# Interface chemistry of a minibinder against an IS110-family transposase

A tryptophan, with a glutamate as its neighbor, marked one end of the binding site, a helical surface of aliphatic side chains bordered by charged ones. The target was a transposase IS116/IS110/IS902 C-terminal domain-containing protein from Gammaproteobacteria, and the 65-residue minibinder lay against it with two helices. All structures and outcomes were computed, and none was confirmed by experiment.

Target sequence: MKAIKKELEVIDKQLDKLVSNIAEWRQKRDLLLGAKGVGNVLTYTLMSELPELGKLNRKEIAALVGIAPMNRDSGSFQGKRYIRGGRHRVRTVLFVSIMSAIQCHPKLKPMYKRLVDAGKPKKVALIACMRKQLTILNTMVKNNTYWDENMA

Starting binder: DDDDDSSSSSRARLNRLLILFFREYQKISLEYAEKAKNGDDDAEELEERIRKLRESIAEAEKEVQ

Predicted starting complex, target first:
Amino acid sequence: MKAIKKELEVIDKQLDKLVSNIAEWRQKRDLLLGAKGVGNVLTYTLMSELPELGKLNRKEIAALVGIAPMNRDSGSFQGKRYIRGGRHRVRTVLFVSIMSAIQCHPKLKPMYKRLVDAGKPKKVALIACMRKQLTILNTMVKNNTYWDENMA
Amino acid sequence: DDDDDSSSSSRARLNRLLILFFREYQKISLEYAEKAKNGDDDAEELEERIRKLRESIAEAEKEVQ
């Protein structure tokens, strides 16, 4: 397993070099990586598996990833088109990134704590944080605006 | 020199290759994380996929450079 980690680091360097040669890809990589809680794996996953990011509204992009709210819309027709085949790899990588982000992210950390303190199951709170992060990233890409942690 | 006139064509092909590389990298990264989480130390198939991906990326790097 440790040898694989070193090989993945080599791949990271190779991909970073290739991405840097194309301005559009470099710009999108830099935009996404500039967001708190977003690392290389999530960045490249979004670039390859979610080209719709920034082009759909909040509800559509969440449905496409498979993290739309379940309480009111579960079992509805909307899942048939956007969740078919799933973007489960996007959802999985996003989940892993949220597990790290709730420790330090200025918006997601207090959101997660608030939901858990209010009695929500941890999984439900994590999925809600995933939707929030996805919405932030969708807006950033749509508006070509870097993430800004300074709110006051 | 020999790459200047083909740079835009090479860039378009590089774009397509990058998407394929990202997809394979993402699949490998997810499988690695799952094995690490479960304490699974059997990774021979994963190592072969990584080796093939590294070779494919290296080939693409030569064509860009």

Each design was built on and compared with the reference, the best binder up to that point. Changes always name binder residues, and the partners they contacted belong to the target.

## 1. Ile28Trp + Asp40Val + Arg54Met

Binder Arg54 formed a salt bridge with target Glu7 and lay against Val10 and Ile11, whereas Ile28 and Asp40 only grazed Leu8 and Met1, respectively. The design came out far behind in the prediction. It could not be placed reliably, so the lost charge and the bulky tryptophan remained only possible causes.

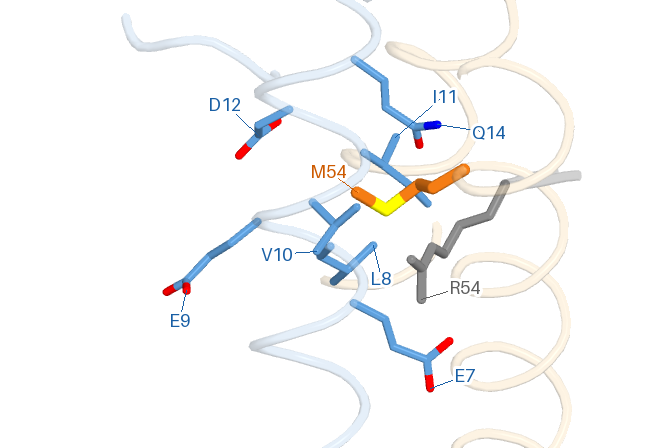
Arg54Met near target Glu7, Val10 and Ile11, with the old side chain gray, the new one orange and target residues blue. In every panel, a dashed line is a polar contact in that particular model; some don't hold up in repeat predictions, and the text doesn't count them.

## 2. Ser29Glu + Lys35Arg + Leu46Val + Leu53Asp

Binder Ser29, Leu46 and Leu53 touched target Val41, Ile4 and Ile11, respectively, and Lys35 brushed Met1. These changes were predicted to be severely damaging. No dependable complex emerged, plausibly because two carboxylates would have had to shed water against nonpolar partners.

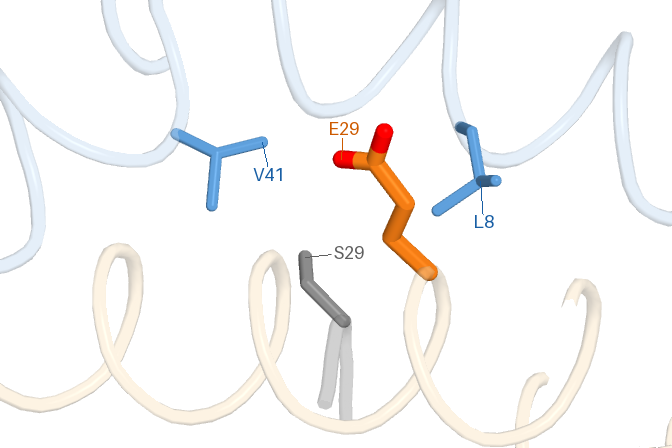
Ser29Glu beside target Leu8 and Val41.

## 3. Asn15Tyr + Gln26Asp + Val64Ala

Binder Asn15 hydrogen-bonded to target Trp25, Gln26 rested on Thr45 and Arg89, and Val64 met target Leu18. The combination was predicted to impair binding. Tyr15 reached Trp25, Met47 and Ser48, but both shortened side chains largely withdrew, and binder Ile19 and Phe22 lost Trp25. These losses may have outweighed the gains.

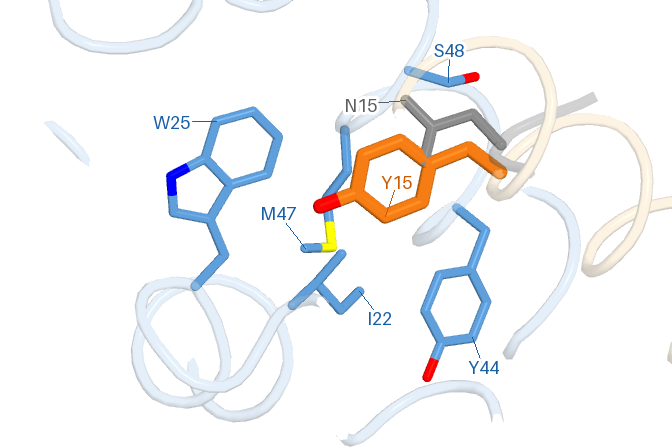
Asn15Tyr with target Trp25, Met47 and Ser48.

## 4. Asn15Lys

Binder Asn15, which lay against target Trp25 and hydrogen-bonded to it, was next changed alone. Lysine was predicted to be beneficial, and this design became the reference. Lys15 kept contact with Trp25, added Ile22 and formed a salt bridge with Glu24. Its methylene chain and terminal charge probably suited a nonpolar patch with an acidic rim.

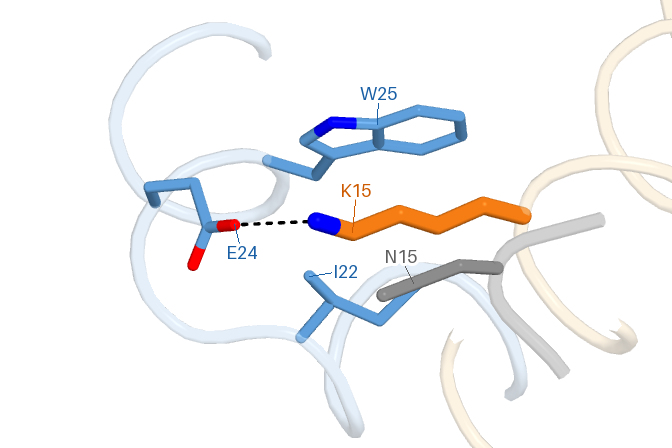
Asn15Lys with target Ile22, Glu24 and Trp25.

## 5. Phe22Met + Lys27Asp + Ile50Thr

Binder Phe22 sat among target Leu15, Val19, Trp25, Tyr44, Met47 and Ser48. Lys27 faced the like charge of Arg89, and Ile50 touched Ile4 and Glu7. The design came out ahead in the prediction, and all three changes were carried forward.

Asp27 formed a salt bridge with Arg89, Met22 retained Trp25, Tyr44, Met47 and Ser48, and Thr50 met Glu7 and Leu8. Turning repulsion into attraction offered a plausible explanation, although no change was tested separately.

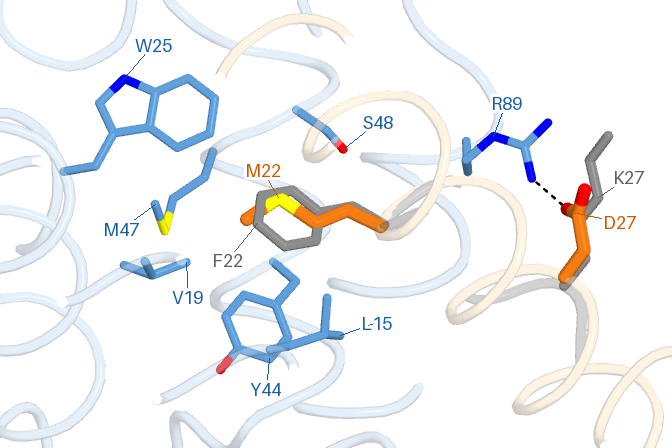
Phe22Met + Lys27Asp with target Trp25, Tyr44, Met47 and Arg89.

## 6. Ile19Glu + Gln26Leu + Ser29Leu + Arg54His

In the reference, Ile19 lay on target Trp25, Gln26 hydrogen-bonded to Ser48, Ser29 skimmed Leu8 and Val41, and Arg54 paired with Glu7. This set was predicted to be strongly deleterious. His54 offered Glu7 a hydrogen bond in place of the salt bridge, Leu26 lost the Ser48 bond, and Glu19 put a carboxylate against Trp25. Any of these could have offset the closer packing of Leu29.

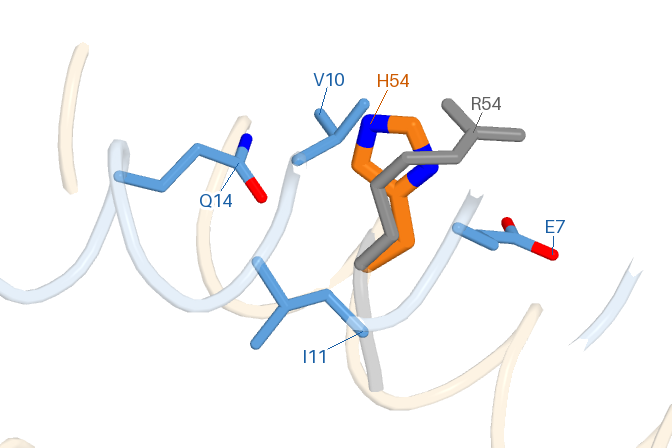
Arg54His with target Glu7, Val10, Ile11 and Gln14.

## 7. Met22Lys + Ile28Gly + Lys35Ile + Ala43Val

Binder Met22 nestled against target Trp25, Tyr44 and Met47, Ile28 touched Leu8, and Lys35 and, faintly, Ala43 touched Met1. The prediction put this design far behind, without a trustworthy binding mode. Burying a charge at position 22 and loosening the helix with glycine were both credible causes.

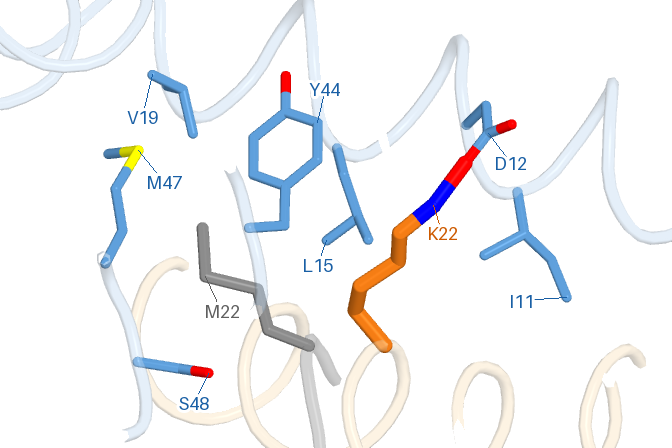
Met22Lys among target Leu15, Val19, Tyr44 and Met47.

## 8. Arg54Lys

Binder Arg54 paired with target Glu7, covered Val10 and Ile11, and made a backbone hydrogen bond to Gln14. The change was predicted to be neutral and was not retained. Lysine reproduced all of these contacts, suggesting that a positive charge on a long chain sufficed.

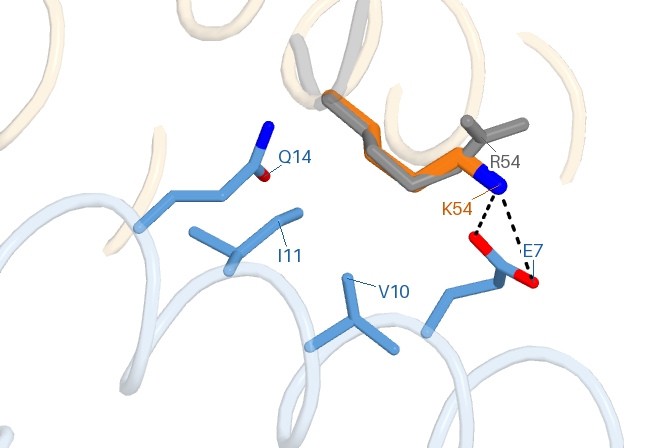
Arg54Lys with target Glu7, Val10, Ile11 and Gln14.

## 9. Asp1Asn + Gln26Ala + Arg54Lys + Glu61Leu

Binder Asp1 had no stable partner, Gln26 contacted target Thr45, Ser48 and Arg89, Arg54 paired with Glu7, and Glu61 lay on Gln14 and Leu18. Together the changes were predicted to improve binding, and the design became the reference.

Leu61 spanned target Gln14, Lys17 and Leu18, while binder Ala60 and Val64 gained contacts nearby. Lys54 kept the salt bridge, Ala26 scarcely reached the target, and Asn1 stayed free. Since Arg54Lys alone had been neutral, the gain may have come from nonpolar packing at position 61 or reduced crowding at 26.

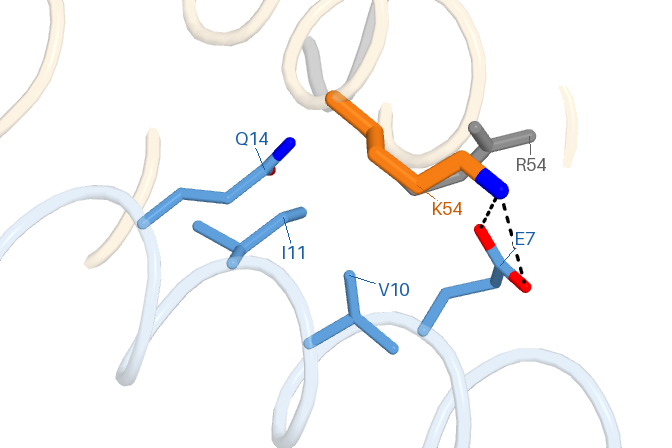
Arg54Lys beside target Glu7, Val10, Ile11 and Gln14.

## 10. Arg23Gln + Lys35Met + Thr50Trp + Leu61Ser

Binder Arg23 formed a salt bridge with target Glu49 and a hydrogen bond to the Ser48 backbone. Lys35 touched Met1, Thr50 met Glu7 and Leu8, and Leu61 covered Gln14, Lys17 and Leu18. The changes were predicted to impair binding greatly. Gln23 hydrogen-bonded to Glu49 without pairing charges, Met35 and Ser61 largely disengaged, and Trp50 lay on Leu8 and Ile11. Its bulk may explain why binder Ile28 and Tyr32 lost Leu8.

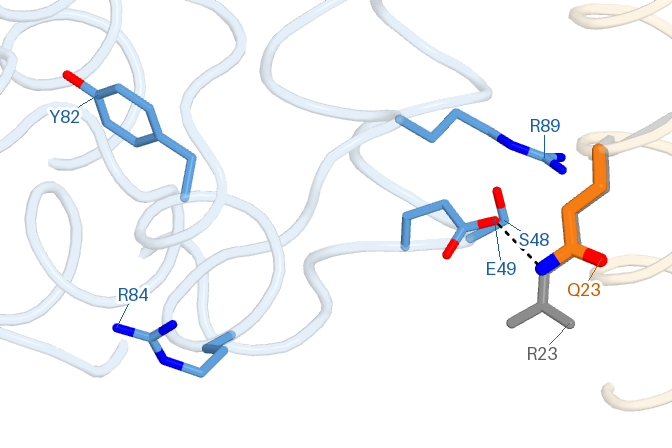
Arg23Gln near target Ser48, Glu49 and Arg89.

## 11. Ala60Thr

Binder Ala60, late in the second helix, rested on target Leu18. Threonine was predicted to be tolerated without benefit, so alanine stayed. Thr60 touched the same leucine, and its hydroxyl apparently found no target partner.

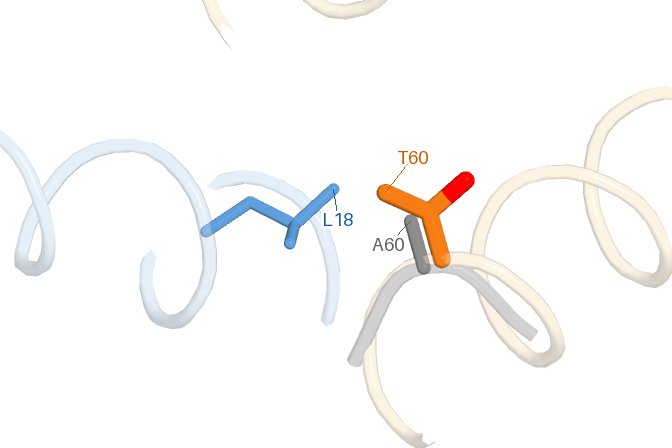
Ala60Thr against target Leu18.

## 12. Leu18Phe + Ala36Gln + Ala43Leu

Binder Leu18 fitted against target Leu18, Val19 and Trp25, while both alanines grazed Met1. This design came out behind in the prediction. Phe18 additionally reached Leu15, Leu43 met Ile4, and Gln36 had no lasting contact. Binder Met22 lost Trp25 and Leu14 lost Ile22, suggesting that the larger ring disturbed neighboring packing.

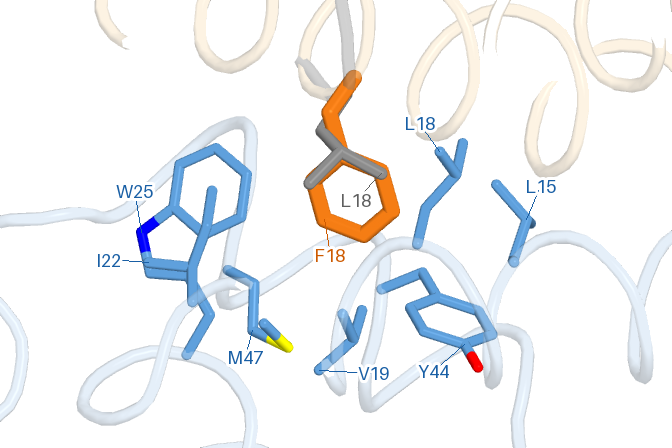
Leu18Phe among target Leu15, Leu18, Val19 and Trp25.

## 13. Arg11Thr + Lys15Arg + Leu18Val + Thr50Tyr

Binder Arg11 and Lys15 both paired with target Glu24, binder Leu18 touched target Leu18, Val19 and Trp25, and Thr50 met Glu7 and Leu8. The set was predicted to be highly damaging. Arg15 preserved its salt bridge, but Thr11 disengaged and Val18 fell short of Val19. Tyr50 spread over Ile4, Glu7 and Ile11, possibly crowding binder Lys54, which lost its packing against Glu7.

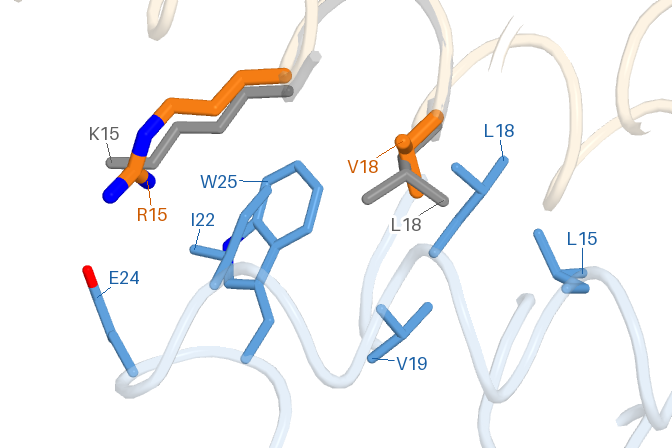
Leu18Val + Lys15Arg with target Val19, Ile22, Glu24 and Trp25.

## 14. Ala43Val

Ala43, in the loop between the binder's helices, lightly touched target Met1 and Ile4. Valine came out level in the prediction and was not kept. It packed against both residues, but binder Lys35 lost Met1, perhaps canceling the gain.

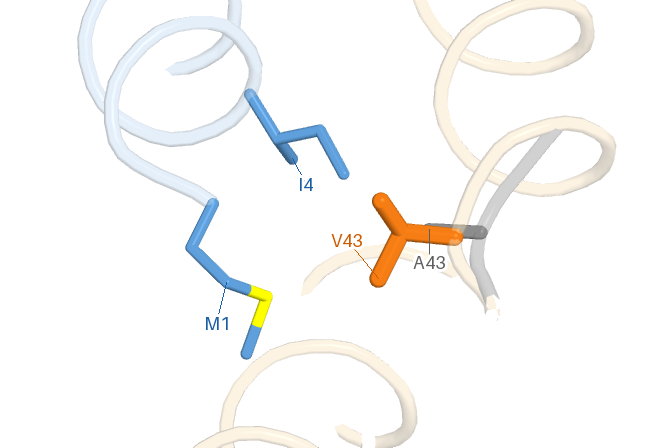
Ala43Val beside target Met1 and Ile4.

## 15. Lys52Arg + Ile57Ala + Ala58Gly

Binder Ile57 lay on target Gln14 and Leu15, Ala58 brushed Gln14, and Lys52 had no regular partner. The changes were predicted to be neutral, and the reference stood. Ala57 kept only Gln14, while Arg52 and Gly58 added nothing. Binder Phe21 picked up Leu15, which may have compensated.

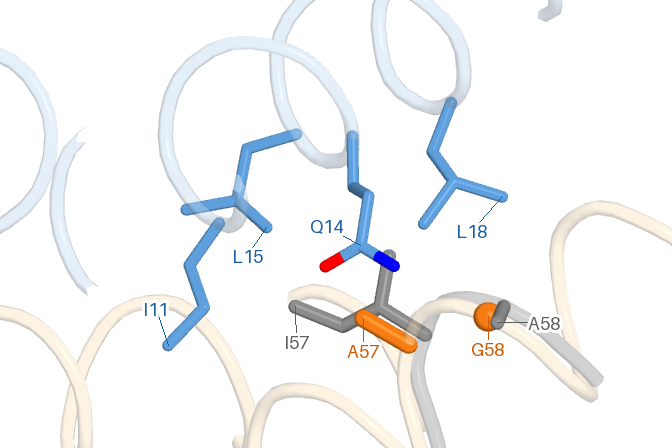
Ile57Ala + Ala58Gly with target Ile11, Gln14, Leu15 and Leu18.

## 16. Leu18Tyr + Tyr25Phe + Asp27Leu + Ile57Leu

Binder Tyr25 was surrounded by target Leu8, Ile11, Leu15, Asn40, Val41 and Tyr44. Binder Leu18 adjoined Trp25, Asp27 paired with Arg89, and Ile57 touched Gln14 and Leu15. The design fell far behind in the prediction. Its placement was too uncertain to assign contacts, though losing the salt bridge and enlarging residue 18 could both have contributed.

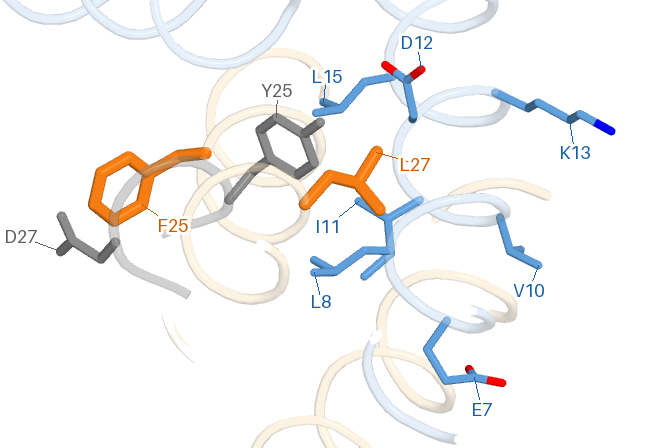
Tyr25Phe + Asp27Leu with target Leu8, Ile11, Asp12 and Leu15.

## 17. Ala58Gly

Binder Ala58 made only glancing contact with target Gln14. Glycine was predicted to be neutral and was not adopted. The contact remained marginal, so the methyl group probably contributed little.

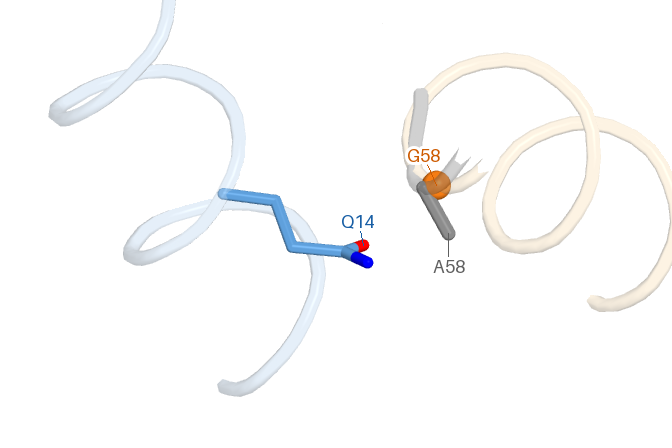
Ala58Gly beside target Gln14.

## What the predictions favored

Design 9 was the best overall and came out far ahead of the start in the prediction. It carried Asp1Asn + Asn15Lys + Phe22Met + Gln26Ala + Lys27Asp + Ile50Thr + Arg54Lys + Glu61Leu.

Final binder: NDDDDSSSSSRARLKRLLILFMREYADISLEYAEKAKNGDDDAEELEERTRKLKESIAEALKEVQ

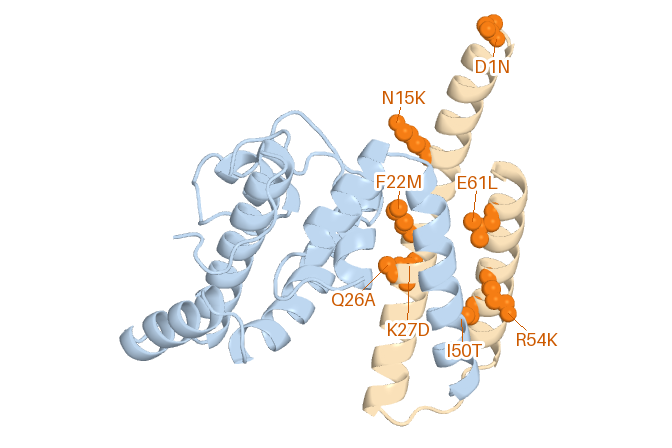
The final complex, with the target pale blue, the binder pale orange and side chains that differ from the start as orange spheres.

The predictions favored a closely fitted, largely nonpolar center. Binder Leu18, Ile19 and Met22 gathered around target Trp25, Tyr25 lay between target Leu8 and Tyr44, Tyr32 covered the target's N-terminal end, and Leu61 rested on target Leu18. Around this center, they favored complementary charges: long basic side chains at binder positions 11 and 15 for Glu24, at 23 for Glu49 and at 54 for Glu7, with an acid at 27 for Arg89. Only the benefit of Lys15 was isolated by a single change.

Binder positions 43, 57, 58 and 60 tolerated the modest changes of designs 11, 14, 15 and 17, and alanine sufficed at 26. Although the evidence came from combined changes, the predictions argued against charges facing nonpolar surface at binder positions 19, 22, 29 and 53, aromatic rings at 18 and 50, and removal of the bordering salt bridges.